The starting design was an antibody Fv directed at a bacterial YCII-related domain-containing protein, where it sat across a helical stretch, neighbouring strands and two loops. Every structure and binding effect described here was a computational prediction, not a measurement.

Target: MFIVILTYKVAIEEVEKHLEAHVEYLKKQYEAGSFIASGRKVPRTGGVILSNTDSKEELENVLSQDPFNINDVADYEIIEFVPTMTSKELEFLKVTM

Starting design: VH: EVQLQESGPSLVKPSQTLSLTCSVTGDSVTSGFWSWIRKFPGNKLEYMGYIYYRGMYSYHPSLKSRISITRDTSKNQYYLQLNSVTTEDTATYYCASENRPVWGAGTTVTVSS VL: DIVLTQSPATLSVTPGDSVSLSCRASQSVIFFLHWYQQKSHESPRLLIKYASTLESGIPSRFSGSGSGTDFTLSINSVETEDFGMYFCQQDKKTLSTFGGGTKLEIK

Backbone model:
């Protein structure tokens, strides 16, 4: 399971130009099951995406399609973790050892 | 806990420069967006502009020729400077963080002869 | 500029009534629409973020709905402490804009 941390590297007005396309991209990834959740960071220096793709390589391919990535407006950091504990509503994410 | 406090003059004469200070505690002015917002008589709110992480900034187009927003990271403060004021600049001025968001208490500035 | 038009300008109600306040955007703000309450001599207080998410500590009688250009703030069973000004704000653009406000007053 993956946490993707986006950090903006351009002026916010440049990010804003791509925001609508970025939201549309996120909707497609929710429908495909690649992404579980996303949102603005606090403080608002970028965003976070929670993903359950099968591999880091698949995630990198999915992220290459993000308008923010295509237009080079953010840096992407990928953190992999193993969800061994979840709330009851999120048990479908849990990895049984 | 994040707190913002505006300080500056309550009365400014036409054609002068309005200068306000926002003092921030509980967060860093280098983190996220730090903005100035004003409320006119009649309750209209105007977002004046911001200073952002790494010192980038942007201003409302109608104010761009006469506004400056700057910061002092060593004092954890940021500033509004509005040049060539008129009576139409009479308002309550707020500093605000977008992080949670948090607003200061506001300071009323009257522009009058 | 993205213009936010709030209606009605004034809403006179009796405590216990349920009300809806409208905010319309001149272009889509997606879900980047927030609702604030401001009482006399106070700073604005966030009620609803991202169109429909209740801010922590805000009573559940407040709710938000809508997306794109049409948004609604609902107050179920108005209490005496709810009287004051209500503003919508968009931050789809970081140079954000506010609606003209709705005054909620006692009938």

Numbering runs sequentially along each chain; binder residues are marked VH or VL, and unmarked residues are the target's. VH CDR-H2 lay against Ala11 to Glu13 and the loop residues Arg44 and Thr45, while CDR-H3 met Pro43 and Arg44. VL covered the helix from Glu16 to Val23, along with the strand residue Arg40.

The first variant combined VH N99M, VL F32E and VL T94R. VH Asn99 had touched Pro43, VL Phe32 had rested on Leu19 and Arg40, and VL Thr94 had touched Ile12 and hydrogen-bonded to Glu16 and Arg44. Predicted binding became much worse. No reliable pose emerged, perhaps because two charges had entered closely packed sites.

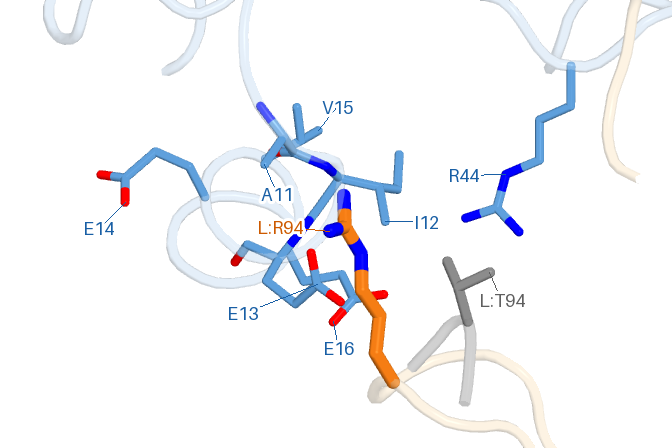
VL T94R overlaid on the earlier pose near Ile12, Glu16 and Arg44, with the old side chain gray, the new orange and target residues blue. The close-ups each come from a single predicted structure, whose polar contacts are dashed; some don't hold up in repeat predictions, and the text doesn't count them.

VH F33I, N99D and R100Y were tried with VL T94H. VH Phe33 had packed against Ile12 and Arg44, and VH Arg100 had lacked a steady contact. Next to the starting design, this variant was predicted to bind better. VH Asp99 hydrogen-bonded to the Arg44 backbone, VH Tyr100 covered Val42, and VH Tyr53 gained a bond to the Tyr8 backbone. VL His94 kept the Glu16 bonds and reached Glu13, though it made no bond to Arg44, and VH Ile33 only grazed the target. Replacing a positive charge and adding a negative one near Arg44 may have helped. All four mutations were kept.

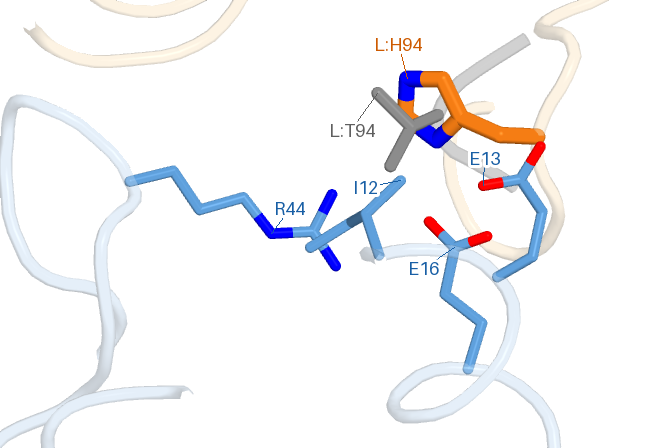
VL T94H beside Ile12, Glu13, Glu16 and Arg44.

VH Y53F and D99S came with VL I30P and D91G. Besides the two new backbone bonds, these positions supplied VL Ile30's packing on Glu20 and Val23 and VL Asp91's salt bridge to Arg40. The computed verdict was a large loss. The pose became uncertain, plausibly because several polar anchors vanished together.

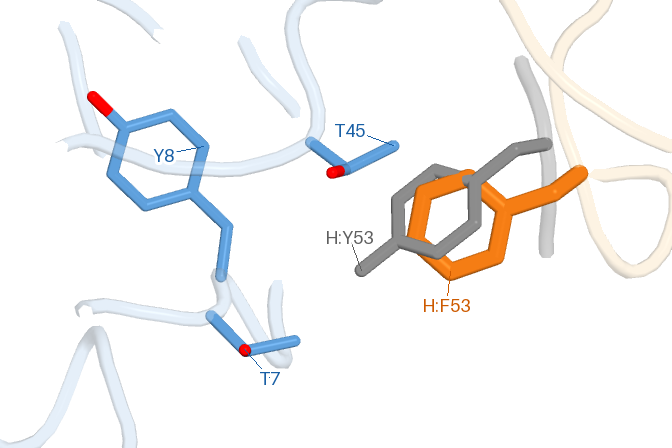
VH Y53F overlaid on the earlier pose near Thr7, Tyr8 and Thr45.

VL F32E alone replaced the ring lying on Leu19, Val23 and Arg40. The modelled grip was thereby greatly loosened, and no dependable pose remained. A carboxylate probably suited this largely nonpolar patch poorly despite the nearby arginine, which could also explain the first variant.

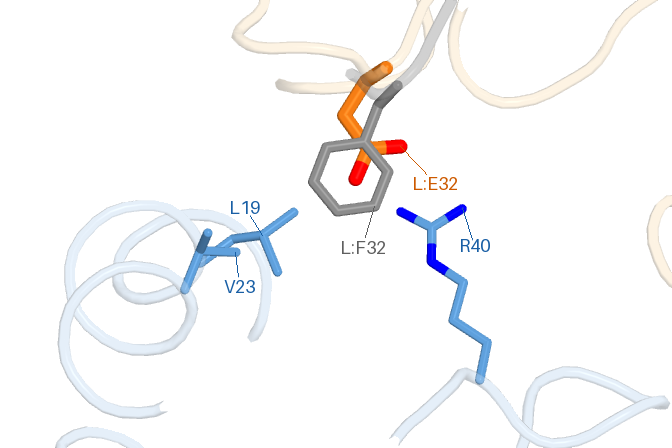
VL F32E overlaid on the earlier pose near Leu19, Val23 and Arg40.

VH Y100E and P101F accompanied VL H94S. VH Tyr100 had covered Val42, VH Pro101 had no steady contact, and VL His94 had engaged Ile12, Glu13 and Glu16. Predicted binding fell sharply. With no trustworthy pose, lost ring packing and a reshaped CDR-H3 both remained possible causes.

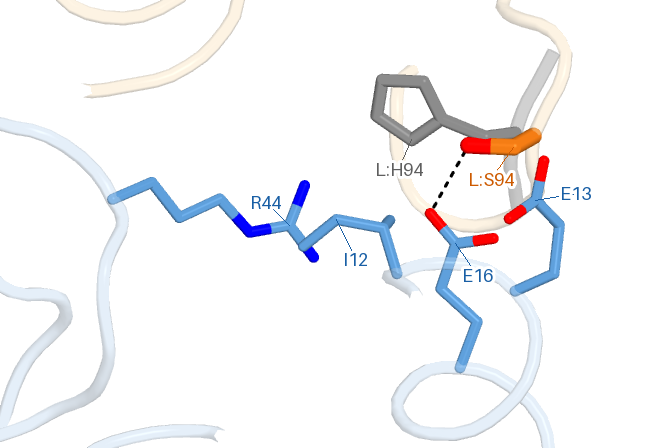
VL H94S beside Ile12, Glu13, Glu16 and Arg44.

VH M56E changed a methionine lying on Val10 and Ala11. Compared with the best design so far, the variant was expected to bind better, and it was adopted. VH Glu56 touched only Ala11, and VL His94 left Ile12, but VH Arg54 now packed on Val10 and bonded to the backbones of Lys9 and Val10. The glutamate may have freed room for that arginine or helped orient it.

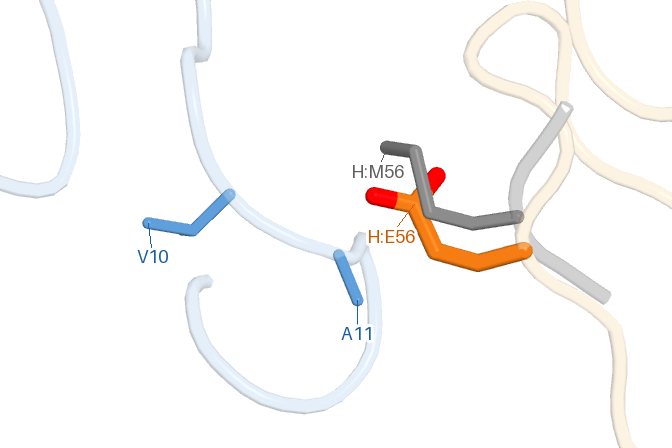
VH M56E beside Val10 and Ala11.

VH Y50A, Y53R, D99E and Y100V altered the residues that bonded to Glu13, Tyr8 and Arg44 and covered Val42, respectively. The prediction was a heavy loss. No credible pose was found; removing three tyrosines probably stripped away too much contact surface.

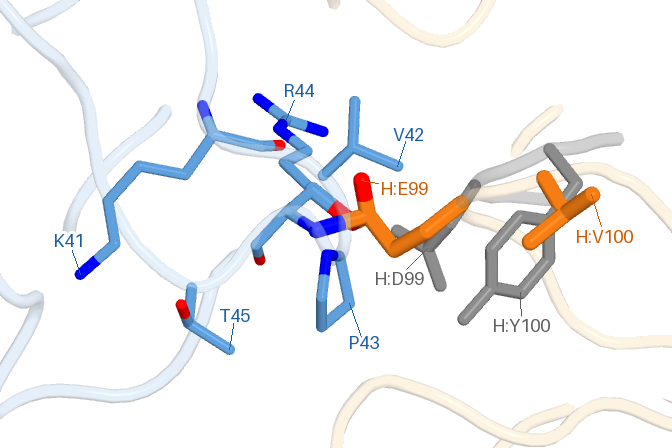
VH D99E and Y100V beside the loop from Lys41 to Thr45.

VH Y52F was joined by VL Y50F and D91K. VH Tyr52 had touched Ile12 and bonded to the Arg44 backbone, while both VL residues had met Arg40. The predicted hold weakened drastically, leaving no settled pose. Placing a lysine opposite Arg40 was a likely cause, though it was not tested alone.

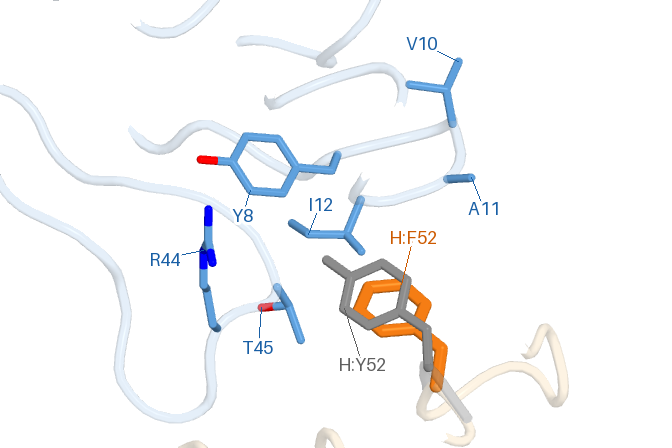
VH Y52F overlaid on the earlier pose near Ile12, Arg44 and Thr45.

VH Y53T, S58N and D99L replaced hydrogen-bond partners of Tyr8, Glu13 and Arg44, respectively. Computed binding became much worse. VH Asn58 still bonded to Glu13, but VH Thr53 scarcely reached Thr45, and VH Leu99 offered only packing, on Arg40, Val42 and Arg44. VH Arg54 also lost its Lys9 bond. The missing backbone bonds seemingly outweighed a salt bridge regained between VH Glu98 and Arg44.

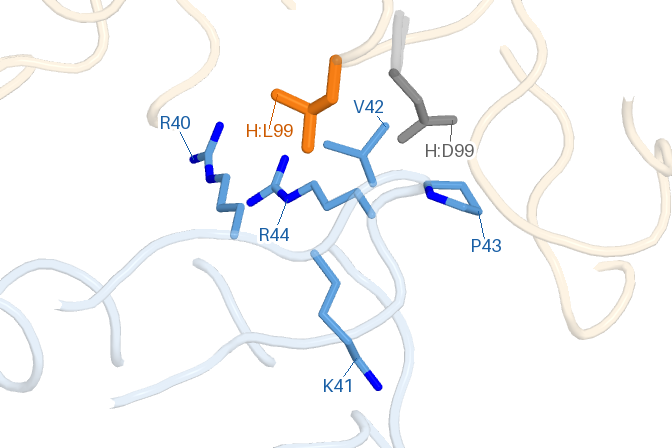
VH D99L beside Arg40, Val42, Pro43 and Arg44.

VH D99Y and Y100M, at positions contacting Val42 to Arg44, were combined with VL F32W over Leu19, Val23 and Arg40. This variant was predicted to bind far less well than the best design so far. VL Trp32 kept the same partners, but VH Tyr99 bonded to the backbone of Lys41 instead of Arg44, VH Met100 made no lasting contact, and VH Arg54 left Val10. A poorer fit along both target loops may have been responsible.

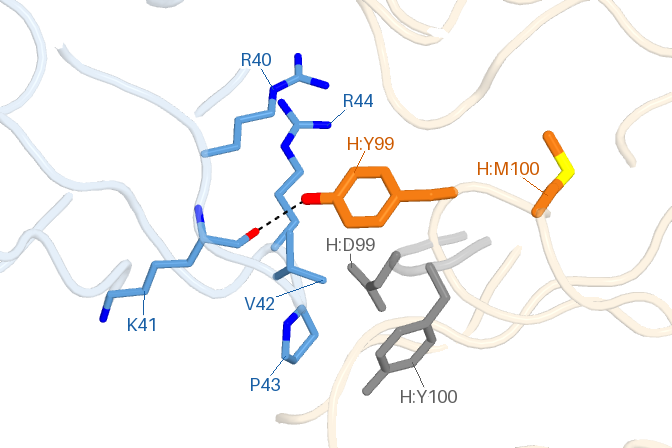
VH D99Y and Y100M beside Lys41, Val42 and Arg44.

VH S58N returned with VL S52D and S96L. Of the three serines, only VH Ser58 had steadily contacted the target, bonding to Glu13. The prediction was a gain, and all three mutations were carried forward. VH Asn58 added packing to that bond, neither new VL residue made steady contact, and VL Tyr50 eased off Arg40. The contacts did not establish which mutation mattered.

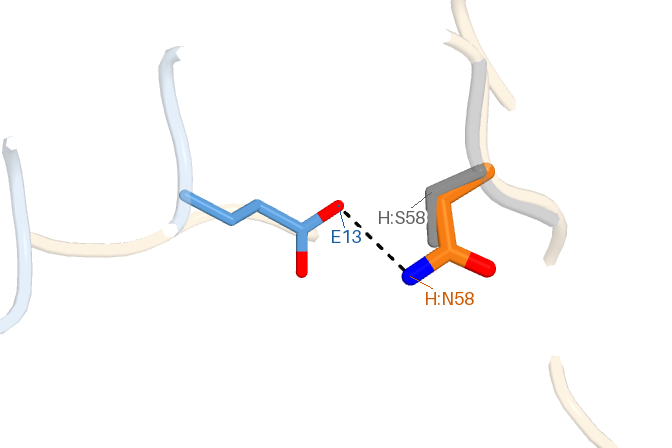
VH S58N beside Glu13.

VH N58G then removed that asparagine side chain from Glu13. The modelled grip stayed about as it was, and the asparagine was retained. Since glycine only brushed Glu13, this contact appeared dispensable, suggesting that the previous gain owed something to indirect effects of the VL mutations.

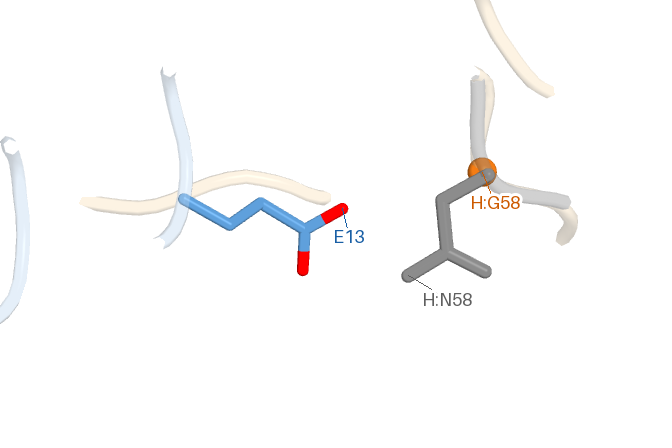
VH N58G beside Glu13.

VH R54Y and E56L were paired with VL F32Y and K93V. The VH residues had contacted Lys9 to Ala11, VL Phe32 had occupied its usual patch, and VL Lys93 had grazed Glu16. Predicted binding dropped steeply. VH Leu56 and VL Val93 preserved their predecessors' contacts, but VH Tyr54 merely brushed Tyr8 and VL Tyr32 missed Val23. Losing the arginine's backbone bonds probably contributed.

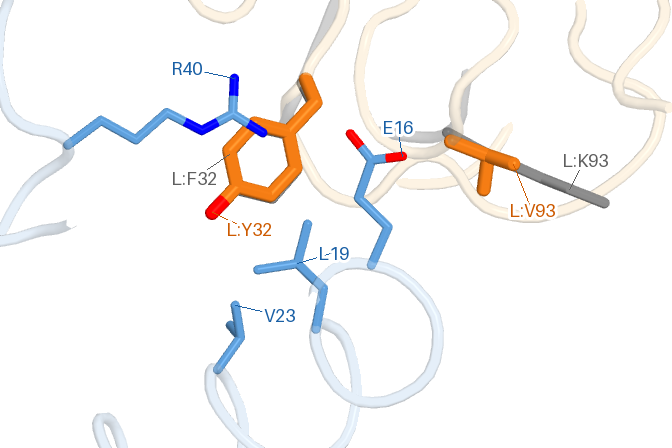
VL F32Y and K93V beside Glu16, Leu19, Val23 and Arg40.

VH S31G, Y50F and Y53N changed a serine skimming Pro43 and the tyrosines bonded to Glu13 and Tyr8. Against the best design so far, the variant was expected to bind worse. VH Phe50 still packed on Ile12 and Glu13 but could not hydrogen-bond, VH Asn53 hardly reached Thr45, and VH Gly31 made no steady contact. VH Arg54 lost its bonds too, hinting that the CDR-H2 contacts supported one another.

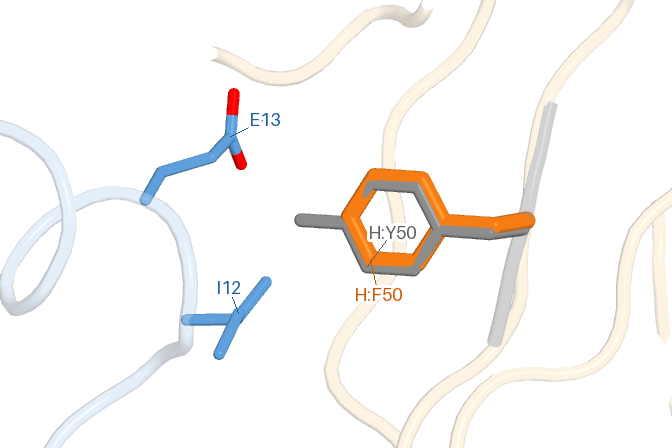
VH Y50F beside Ile12 and Glu13.

VH R54E and D99L came with VL F32W and K92N. The VH residues had bonded to both target loops, VL Phe32 had covered Leu19, Val23 and Arg40, and VL Lys92 had formed a salt bridge with Glu20. The computed result was a large loss. No convincing pose survived, plausibly because three polar anchors were removed at once.

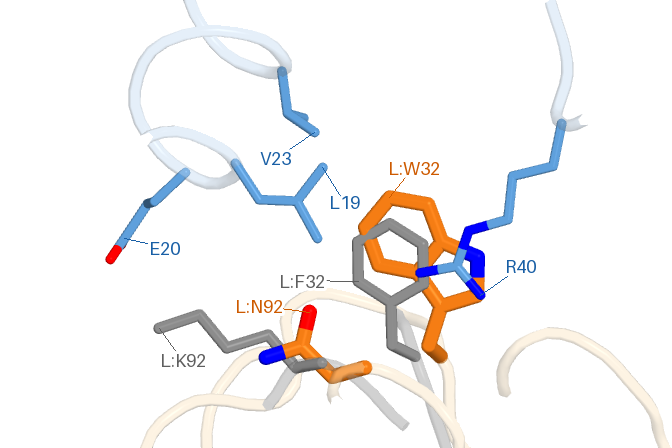
VL F32W and K92N beside Leu19, Glu20, Val23 and Arg40.

VH Y52F was revisited with VL I30V and Y50I. VH Tyr52 had met Ile12 and the Arg44 backbone, VL Ile30 had lain on Glu20 and Val23, and VL Tyr50 had only grazed Arg40. The predicted grip loosened. VL Val30 kept both partners, VL Ile50 had none, and VH Phe52 packed on Ala11 and Ile12 without bonding to Arg44, a likely cost of the missing hydroxyl.

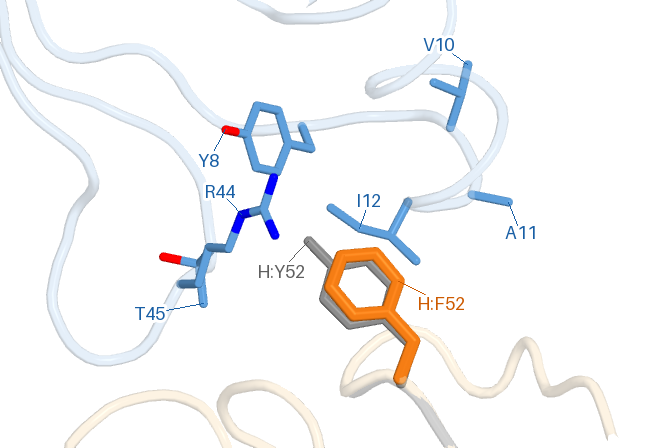
VH Y52F beside Ala11, Ile12 and Arg44.

The best design overall carried VH F33I, M56E, S58N, N99D and R100Y with VL S52D, T94H and S96L. It had a confidently modelled interface and was predicted to bind far better than the starting design.

Final design: VH: EVQLQESGPSLVKPSQTLSLTCSVTGDSVTSGIWSWIRKFPGNKLEYMGYIYYRGEYNYHPSLKSRISITRDTSKNQYYLQLNSVTTEDTATYYCASEDYPVWGAGTTVTVSS VL: DIVLTQSPATLSVTPGDSVSLSCRASQSVIFFLHWYQQKSHESPRLLIKYADTLESGIPSRFSGSGSGTDFTLSINSVETEDFGMYFCQQDKKHLLTFGGGTKLEIK

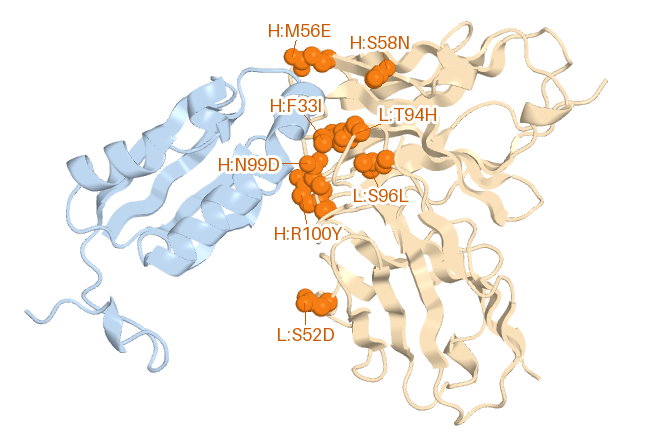
The whole final complex, with the target pale blue, the binder pale orange and the mutated side chains as orange spheres.

For this target, the predictions favored hydrogen bonds to exposed backbone: VH Tyr53 to Tyr8, VH Arg54 to Lys9 and Val10, and VH Tyr52 and Asp99 to Arg44, with glutamate preferred over methionine nearby at VH 56. They favored complementary polar partners for charged side chains, namely VH Tyr50 for Glu13, VL His94 for Glu16, VL Lys92 for Glu20 and VL Asp91 for Arg40. Nonpolar surfaces suited VL Phe32 over Leu19 and Val23, VL Ile30 on Val23, and VH Tyr100 on Val42, whereas VH 58 tolerated losing its side chain. The clearest thing to avoid was an acidic residue at VL 32. On the weaker evidence of combined mutations, the predictions also argued against removing the CDR-H2 tyrosine hydroxyls, replacing VH Arg54 or Asp99, or placing a positive charge opposite Arg40.